# Nanobody variants against an MXAN-0049 domain immunity protein

The target was the Immunity MXAN-0049 protein domain-containing protein from Cystobacterineae.

Target sequence: MTVQGRYFKLYDDMSIRGRWDLRFPLFKDGGDSGSREDDDERELFDTWRFNEGRVLELERPIRLTMKPAGLALEFSEAMGTPIVHRRVVSLFERLGLQKEVQFIPVEVEGQTEPWFIFNALRIIRCIDDARCEEVLYWQPEDNRPDKVGQYRDVAGLRVDPEKIGDAHIFRPWGWKVVLIVSEYVKQAMEAEGITGIKFLEV

Starting nanobody, numbered sequentially rather than by an antibody scheme: EVQLVESGGGLVQPGGSLRLSCAASGFTISKYFMSWVRQAPGKGLEWIGRITLRGSTEYNPSLQSLVTISRDNSKNTLYLQMNSLRAEDTATYYCARDYKGPRYFDYWGQGTTVTVSS

The two are predicted to dock like this:
Amino acid sequence: MTVQGRYFKLYDDMSIRGRWDLRFPLFKDGGDSGSREDDDERELFDTWRFNEGRVLELERPIRLTMKPAGLALEFSEAMGTPIVHRRVVSLFERLGLQKEVQFIPVEVEGQTEPWFIFNALRIIRCIDDARCEEVLYWQPEDNRPDKVGQYRDVAGLRVDPEKIGDAHIFRPWGWKVVLIVSEYVKQAMEAEGITGIKFLEV
Amino acid sequence: EVQLVESGGGLVQPGGSLRLSCAASGFTISKYFMSWVRQAPGKGLEWIGRITLRGSTEYNPSLQSLVTISRDNSKNTLYLQMNSLRAEDTATYYCARDYKGPRYFDYWGQGTTVTVSS
Repeated sequence: MTVQGRYFKLYDDMSIRGRWDLRFPLFKDGGDSGSREDDDERELFDTWRFNEGRVLELERPIRLTMKPAGLALEFSEAMGTPIVHRRVVSLFERLGLQKEVQFIPVEVEGQTEPWFIFNALRIIRCIDDARCEEVLYWQPEDNRPDKVGQYRDVAGLRVDPEKIGDAHIFRPWGWKVVLIVSEYVKQAMEAEGITGIKFLEV
Repeated sequence: EVQLVESGGGLVQPGGSLRLSCAASGFTISKYFMSWVRQAPGKGLEWIGRITLRGSTEYNPSLQSLVTISRDNSKNTLYLQMNSLRAEDTATYYCARDYKGPRYFDYWGQGTTVTVSS
């Protein structure tokens, strides 16, 4: 019998009482609101770029705010973007996985320790459509021609381990809203006692 | 225009049951994954679960034994049945339309408040 690798969706533990709620700036220039003359022309801050599997060069520091203030967690999601403590960065360096993730420094309101955006760099076509409980595809009539051929939603996500190869951290092609880790990474994060994490086998 | 209106909240004693309703207008509820979310006073949002186009349900594991999501497509209405309610279930309950996956919602209701108190 051949044993297949196991993989897990990594996400924030929303059941933790009193956990903080981190917010990105409203605008790309770092402002939330203002009486600026050109407010209509200001670009909104785009968190989706952290889901695209590309190394980013940012022109200015990012500062996150809290609403509400609360318990800091070493793994959190801000608008779907993972925000991690330096302990996560150090763990991934010790595991030799620092090239699969870009850690982008951020300031967090009220915090003196370093925090980072977790930008996974690998995108893998790995969803096993037939094993998922239910999949929806973007259709032409949805008026999103840029999305046709991708997933609109997935319930009961399952992946094909044979498609994943040696990856330990990645997002599925066509369904980049989820972050997937290998069992090796899951066990390492649990053994380190990283707070705020939750896993669901896929 | 899309609207979601929750109802059925109120005061209930511990151990009691309550069914919340969410009436949808401006879209067909069975063409979207639909979620229930709650927010206790002073706390963050907690996802409860969702129902798919085919009627399958997914639940927050910590709540799975206490809640049931269903819908009535002929009434364009989503339901949340809650049983064995405890004081910590006091919250404002929202229905939401899923967009791009779990925890990404493009429309929310105004919420209905449930208070569990003896």

All structures and binding changes described here were predicted by computation, and none was measured.

## Variant 1: Leu53→Pro, Pro102→Lys, Tyr104→Phe

Together, Leu53→Pro in CDR2 and Pro102→Lys and Tyr104→Phe in CDR3 made predicted binding inferior to that of the starting template. Leu53 had touched target Leu136 and hydrogen-bonded through its backbone to target Glu134. Tyr104 had rested against target Gly80 and Val177, while Pro102 made only glancing contact. The variant could not be placed reliably, so no single swap could be blamed, and all were dropped.

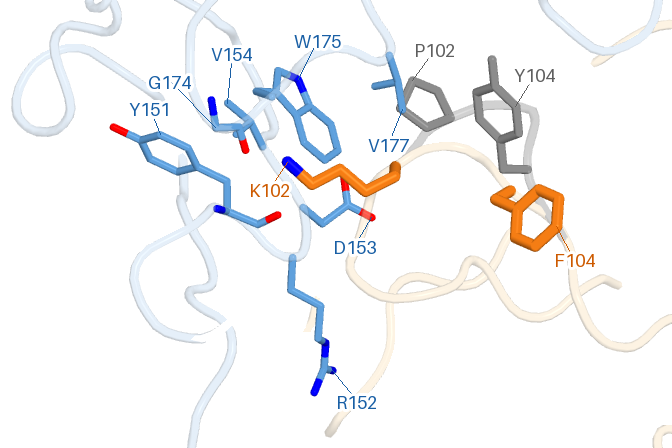
Pro102→Lys and Tyr104→Phe overlaid on the template's pose, with old side chains gray, new ones orange and target residues, including Asp153, Trp175 and Val177, blue. The close-ups each come from a single predicted structure, whose polar contacts are dashed; the text goes by what most predictions agree on, which may be fewer bonds.

## Variant 2: Lys100→Phe

CDR3 was altered by Lys100→Phe, and the modelled grip tightened. The lysine had touched target Val177 but lay near the like charge of target Lys147. Phenylalanine kept Val177 and added target Trp48 and Trp138, while binder Arg54 gained a salt bridge to target Glu134. Relief of charge repulsion probably helped, perhaps along with the new packing. This variant became the template.

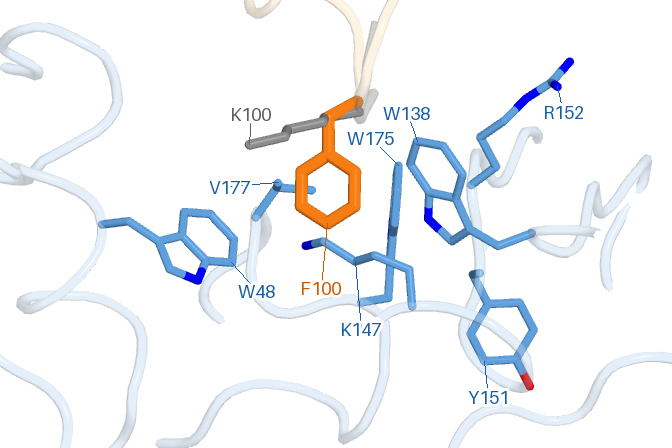
Lys100→Phe among target Trp48, Trp138, Lys147 and Val177.

## Variant 3: Phe33→Tyr, Leu53→Tyr, Tyr104→His

Phe33→Tyr, Leu53→Tyr and Tyr104→His, one swap in each CDR, were flagged for a large predicted affinity loss. Phe33 had sat against the target's strand residues Glu134, Leu136, Asp153 and Ala155, with Leu53 sharing Leu136 and Tyr104 on target Val177. Larger side chains may have crowded the strands, but no trustworthy complex emerged to check this. The template stood.

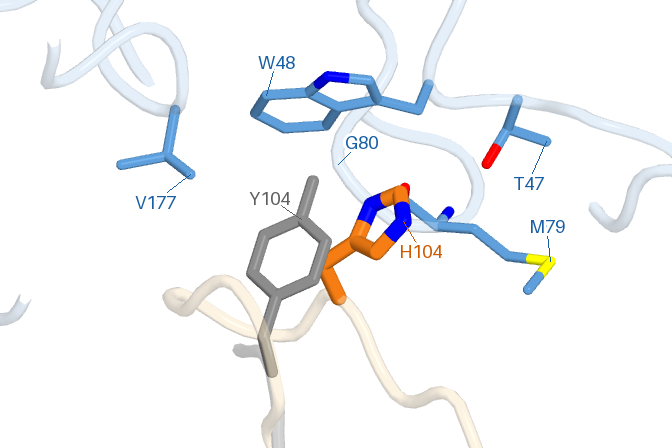
Tyr104→His with target Trp48, Met79, Gly80 and Val177.

## Variant 4: Leu53→Pro, Tyr99→Phe, Arg103→Leu

Combining Leu53→Pro with the CDR3 swaps Tyr99→Phe and Arg103→Leu made computed binding far inferior, and the template was kept. The swaps removed groups suited to polar bonds: the backbone NH of Leu53 at target Glu134, the Tyr99 hydroxyl at target Arg144, and the Arg103 charge paired with target Asp12 and Glu77. Any of these could have mattered, and the variant's binding mode was unresolved.

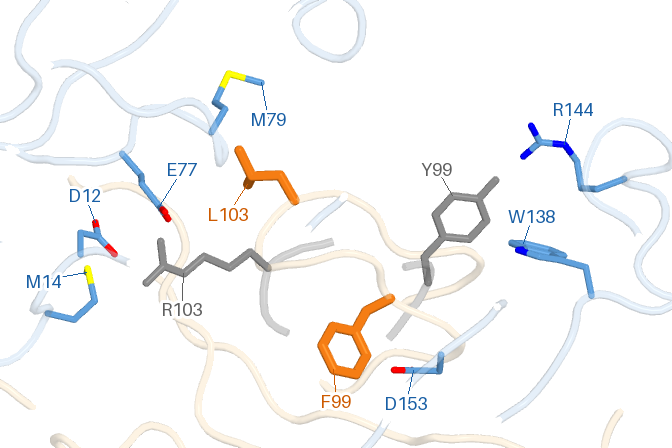
Tyr99→Phe and Arg103→Leu with target Asp12, Glu77, Trp138 and Arg144.

## Variant 5: Arg54→His, Tyr99→Leu, Gly101→Ser

The binder received Arg54→His in CDR2 and Tyr99→Leu and Gly101→Ser in CDR3. Its predicted grip loosened greatly, and none was retained. Arg54 had bonded to target Glu134 and the Glu133 backbone, Tyr99 had engaged target Trp138 and Arg144, and Gly101 had only grazed the surface. Losing a salt bridge and aromatic packing was a plausible cause, though no dependable structure confirmed it.

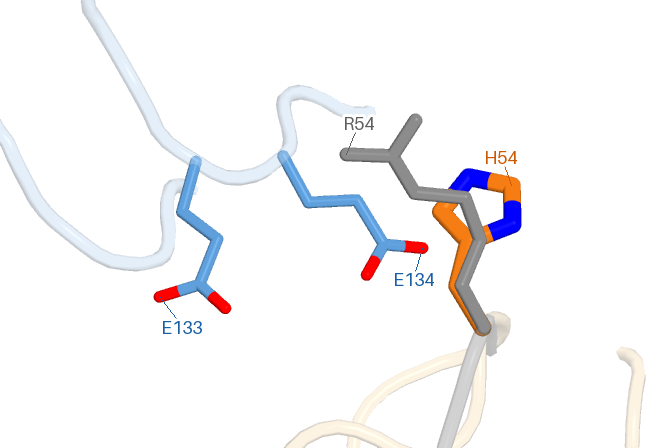
Arg54→His overlaid on the template's pose beside target Glu133 and Glu134.

## Variant 6: Leu53→Pro

On its own, Leu53→Pro was flagged for an expected loss of affinity and was discarded. Its placement on the target was uncertain, but proline has no backbone NH to donate, so the hydrogen bond to target Glu134 was presumably forfeited. The rigid ring may also have disturbed how CDR2 met target Leu136.

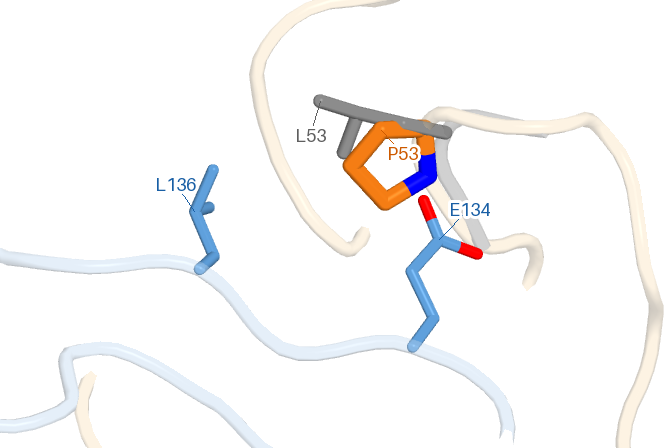
Leu53→Pro beside target Glu134 and Leu136.

## Variant 7: Tyr99→Phe

Tyr99→Phe left predicted binding on par with the template, which stayed in place. The ring still lay against target Trp138, but its hydrogen bond to target Arg144 disappeared, as did the salt bridge from binder Arg54 to target Glu134. Neither bond seemed essential, which suggested that the loss in variant 4 involved its other swaps.

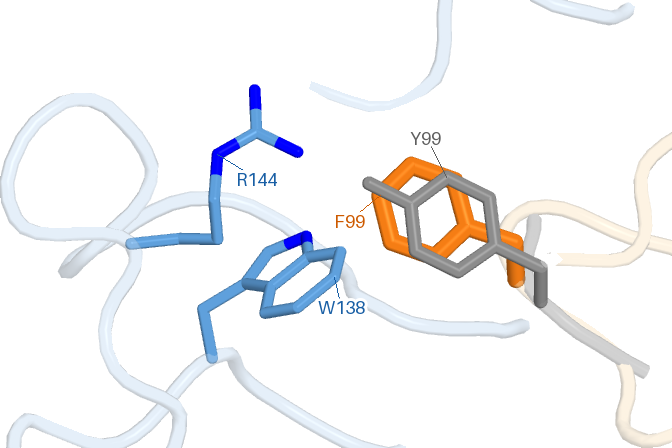
Tyr99→Phe with target Trp138 and Arg144.

## Variant 8: Tyr104→Phe

CDR3 was altered by Tyr104→Phe, and the computed grip stayed about as it was. Either ring touched Val177 in a target loop, so the hydroxyl appeared dispensable. Binder Phe100 picked up contact with target Arg152, and binder Arg86 no longer sat near target Arg17, without evident benefit. The swap was not adopted.

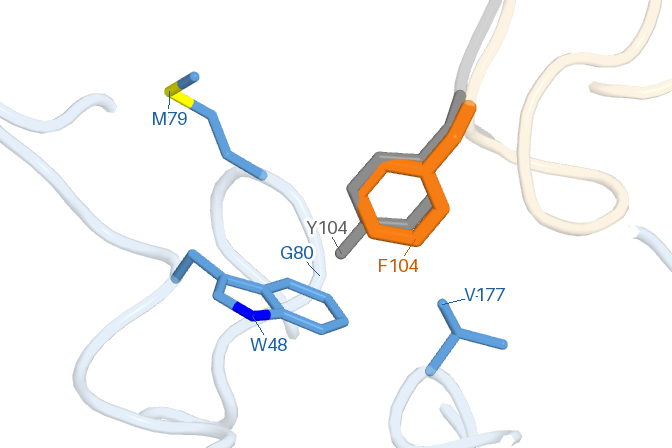
Tyr104→Phe with target Trp48, Met79, Gly80 and Val177.

## Variant 9: Arg50→Glu

Arg50→Glu in CDR2 drew a flag for a large drop in predicted affinity. Arginine had formed a salt bridge with target Asp153 and a hydrogen bond to the backbone of target Val154. No credible complex was obtained with glutamate, which would be expected to lose both bonds and repel the aspartate. Arg50 stayed.

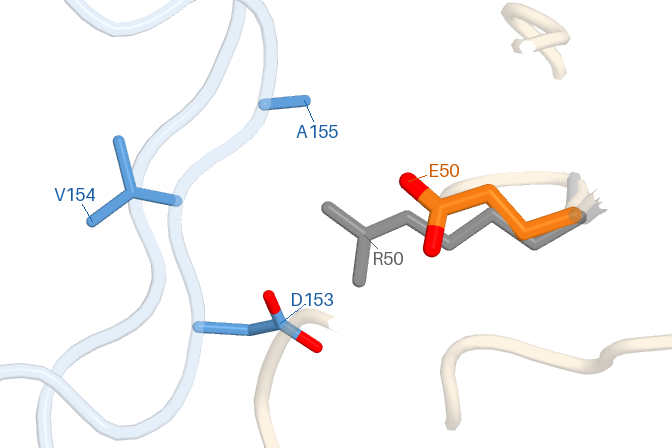
Arg50→Glu overlaid on the template's pose near target Asp153, Val154 and Ala155.

## Variant 10: Ser56→Tyr

Ser56→Tyr in CDR2 made modelled binding superior to the template's. Serine's hydrogen bond to target Glu133 gave way to packing against both Glu133 and Ala155, and the backbone of binder Gly101 gained a hydrogen bond to target Asp153. Covering these strand residues with a broad ring was apparently worth more than the small polar contact. The swap joined the template.

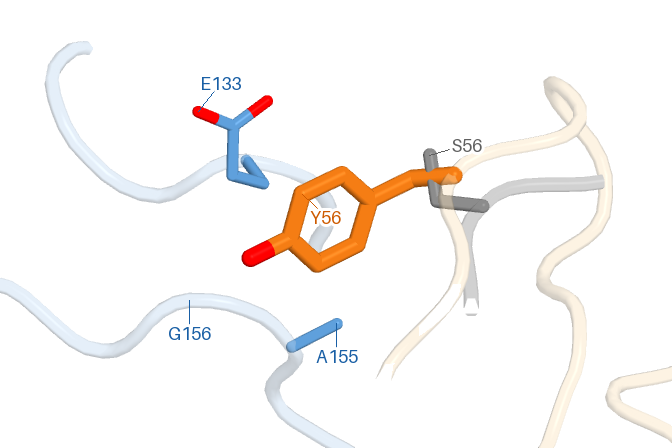
Ser56→Tyr with target Glu133, Ala155 and Gly156.

## Variant 11: Arg103→Tyr

The binder took Arg103→Tyr in CDR3, and its predicted grip tightened. A salt bridge to target Glu77 was traded for contact with the target's loop residues Trp175 and Val177, while binder Phe33 lost touch with target Ala155. An aromatic ring probably suited this largely nonpolar patch better than a long, charged chain. Tyr103 was carried forward.

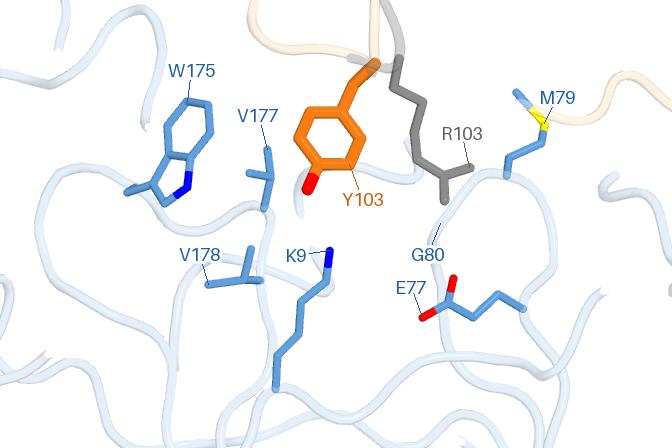
Arg103→Tyr with target Glu77, Met79, Trp175 and Val177.

## Variant 12: Tyr104→Phe

Repeated on the updated template, Tyr104→Phe was flagged as about neutral for predicted affinity. Here neither ring held a lasting contact with the target, so removing the hydroxyl presumably had little to disturb. Tyrosine remained.

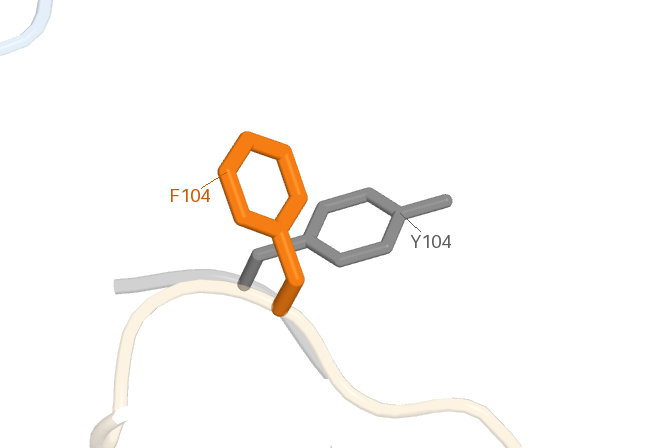
Tyr104→Phe, with no target residue near enough to draw.

## Variant 13: Phe33→Arg

Phe33→Arg in CDR1 made expected binding far inferior to the template's and was rejected. Phenylalanine had covered target Glu134, Leu136 and Asp153. Although two of those are acidic, arginine yielded no convincing binding mode. The site probably needed a flat, nonpolar face more than another positive charge.

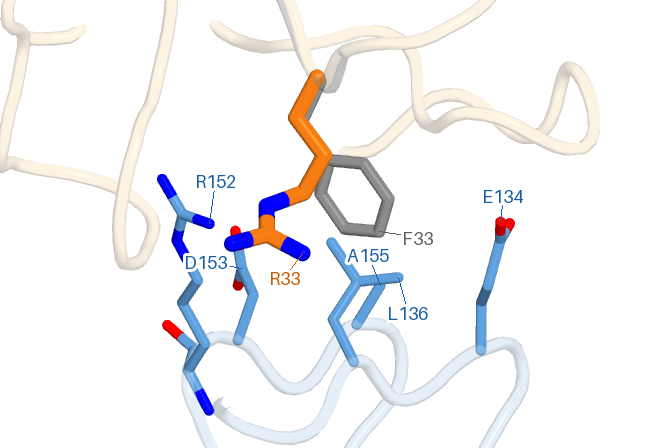
Phe33→Arg overlaid on the template's pose among target Glu134, Leu136, Arg152 and Asp153.

## Variant 14: Tyr99→Ser, Phe100→Met, Gly101→Arg

CDR3 was altered by Tyr99→Ser, Phe100→Met and Gly101→Arg. The modelled grip loosened sharply, and the template was unchanged. Both rings had touched target Trp138 and Arg152, with Phe100 also reaching Trp175 and Val177, and the backbones of Tyr99 and Gly101 had bonded to Arg152. Lost packing at position 99, or a bulky positive charge beside target Arg152, may have been responsible, but the variant had no reliable pose.

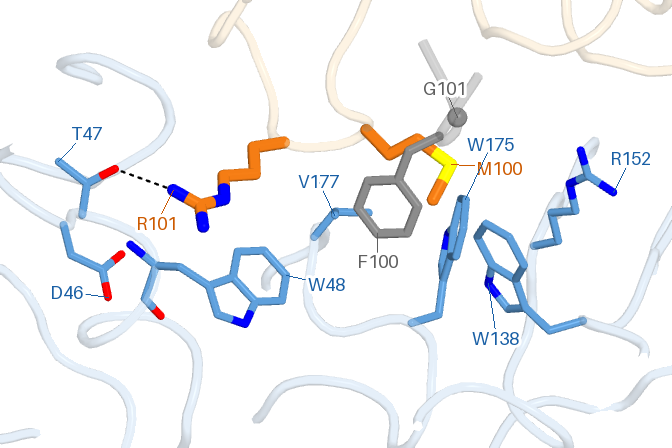
Phe100→Met and Gly101→Arg with target Trp48, Trp138, Arg152 and Trp175.

## Variant 15: Tyr56→Ser

The reversal Tyr56→Ser was flagged for a large computed affinity loss, so tyrosine stayed. Its ring had covered target Glu133, Ala155 and Gly156, and without it the binder could not be positioned with confidence. Lost packing likely contributed, but earlier templates had tolerated serine, and the contacts did not explain the size of the drop.

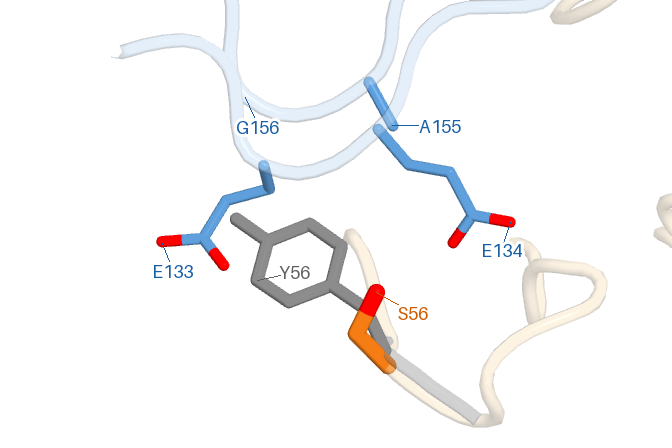
Tyr56→Ser overlaid on the template's pose beside target Glu133, Ala155 and Gly156.

## Variant 16: Thr52→Ser, Leu53→Val, Phe100→Gly

Thr52→Ser and Leu53→Val in CDR2, with Phe100→Gly in CDR3, made predicted binding superior, and all three entered the template. Ser52 and the Val53 backbone preserved the hydrogen bonds to target Glu134, and valine still met target Leu136. Gly100 gave up the ring's packing and only skimmed target Asp153, Trp175 and Val177.

The binder also shifted. Target Arg152 lost its bonds to the backbones of binder Tyr99 and Gly101, but gained one to the Lys31 backbone and a contact with Tyr32. Binder Phe33 reached target Val154, while Tyr103 left target Trp175. Smaller side chains may have let CDR1 settle closer, though no swap could be credited alone.

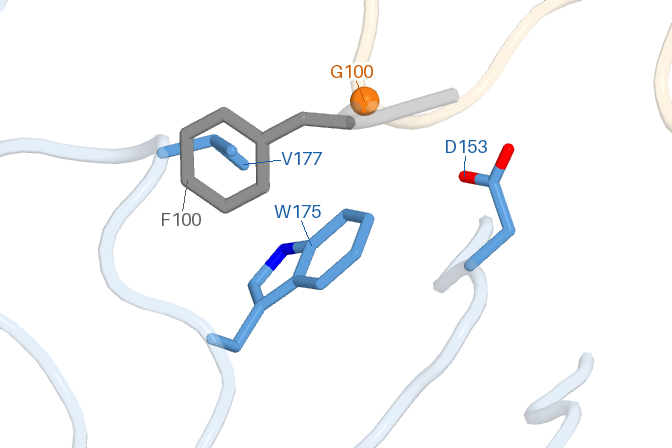
Phe100→Gly near target Asp153, Trp175 and Val177, with the earlier binder overlaid on the variant's pose.

## The combined swaps: Thr52→Ser, Leu53→Val, Ser56→Tyr, Lys100→Gly, Arg103→Tyr

Variant 16 ranked best overall, with a confidently modelled interface and far better predicted binding than the start.

Its sequence: EVQLVESGGGLVQPGGSLRLSCAASGFTISKYFMSWVRQAPGKGLEWIGRISVRGYTEYNPSLQSLVTISRDNSKNTLYLQMNSLRAEDTATYYCARDYGGPYYFDYWGQGTTVTVSS

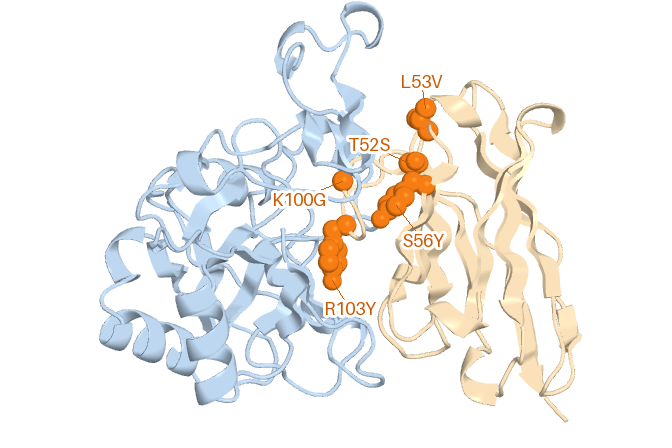
The whole final complex, with the target pale blue, the binder pale orange and side chains that differ from the start as orange spheres.

The predictions favored a binder whose CDR1 and CDR2 covered the target strands bearing Glu133 to Leu136 and Arg152 to Ala155. That meant a nonpolar ring at position 33, arginine at 50 opposite target Asp153, and tyrosine at 56. Target Glu134 was held by a small hydroxyl side chain at 52 and the backbones of 53 and 54, with an aliphatic side chain at 53 against target Leu136.

In CDR3, the predictions favored aromatic rings at 99 and 103 and an uncharged residue at 100, where glycine served alongside Ser52 and Val53. In the final pose, Tyr99 lay against target Trp138 and Arg152. Tyr103 hydrogen-bonded to target Asp12 and the Glu77 backbone, amid Met14, Met79 and Gly80. Tyr104 met target Trp48, Asn51 and Val177. The hydroxyls at 99 and 104 had been dispensable in earlier templates but were not retested in this pose.

The changes to avoid, on these predictions, were proline at 53, an acid at 50, arginine at 33 and a return to serine at 56, and probably also a positive charge at 100 near target Lys147.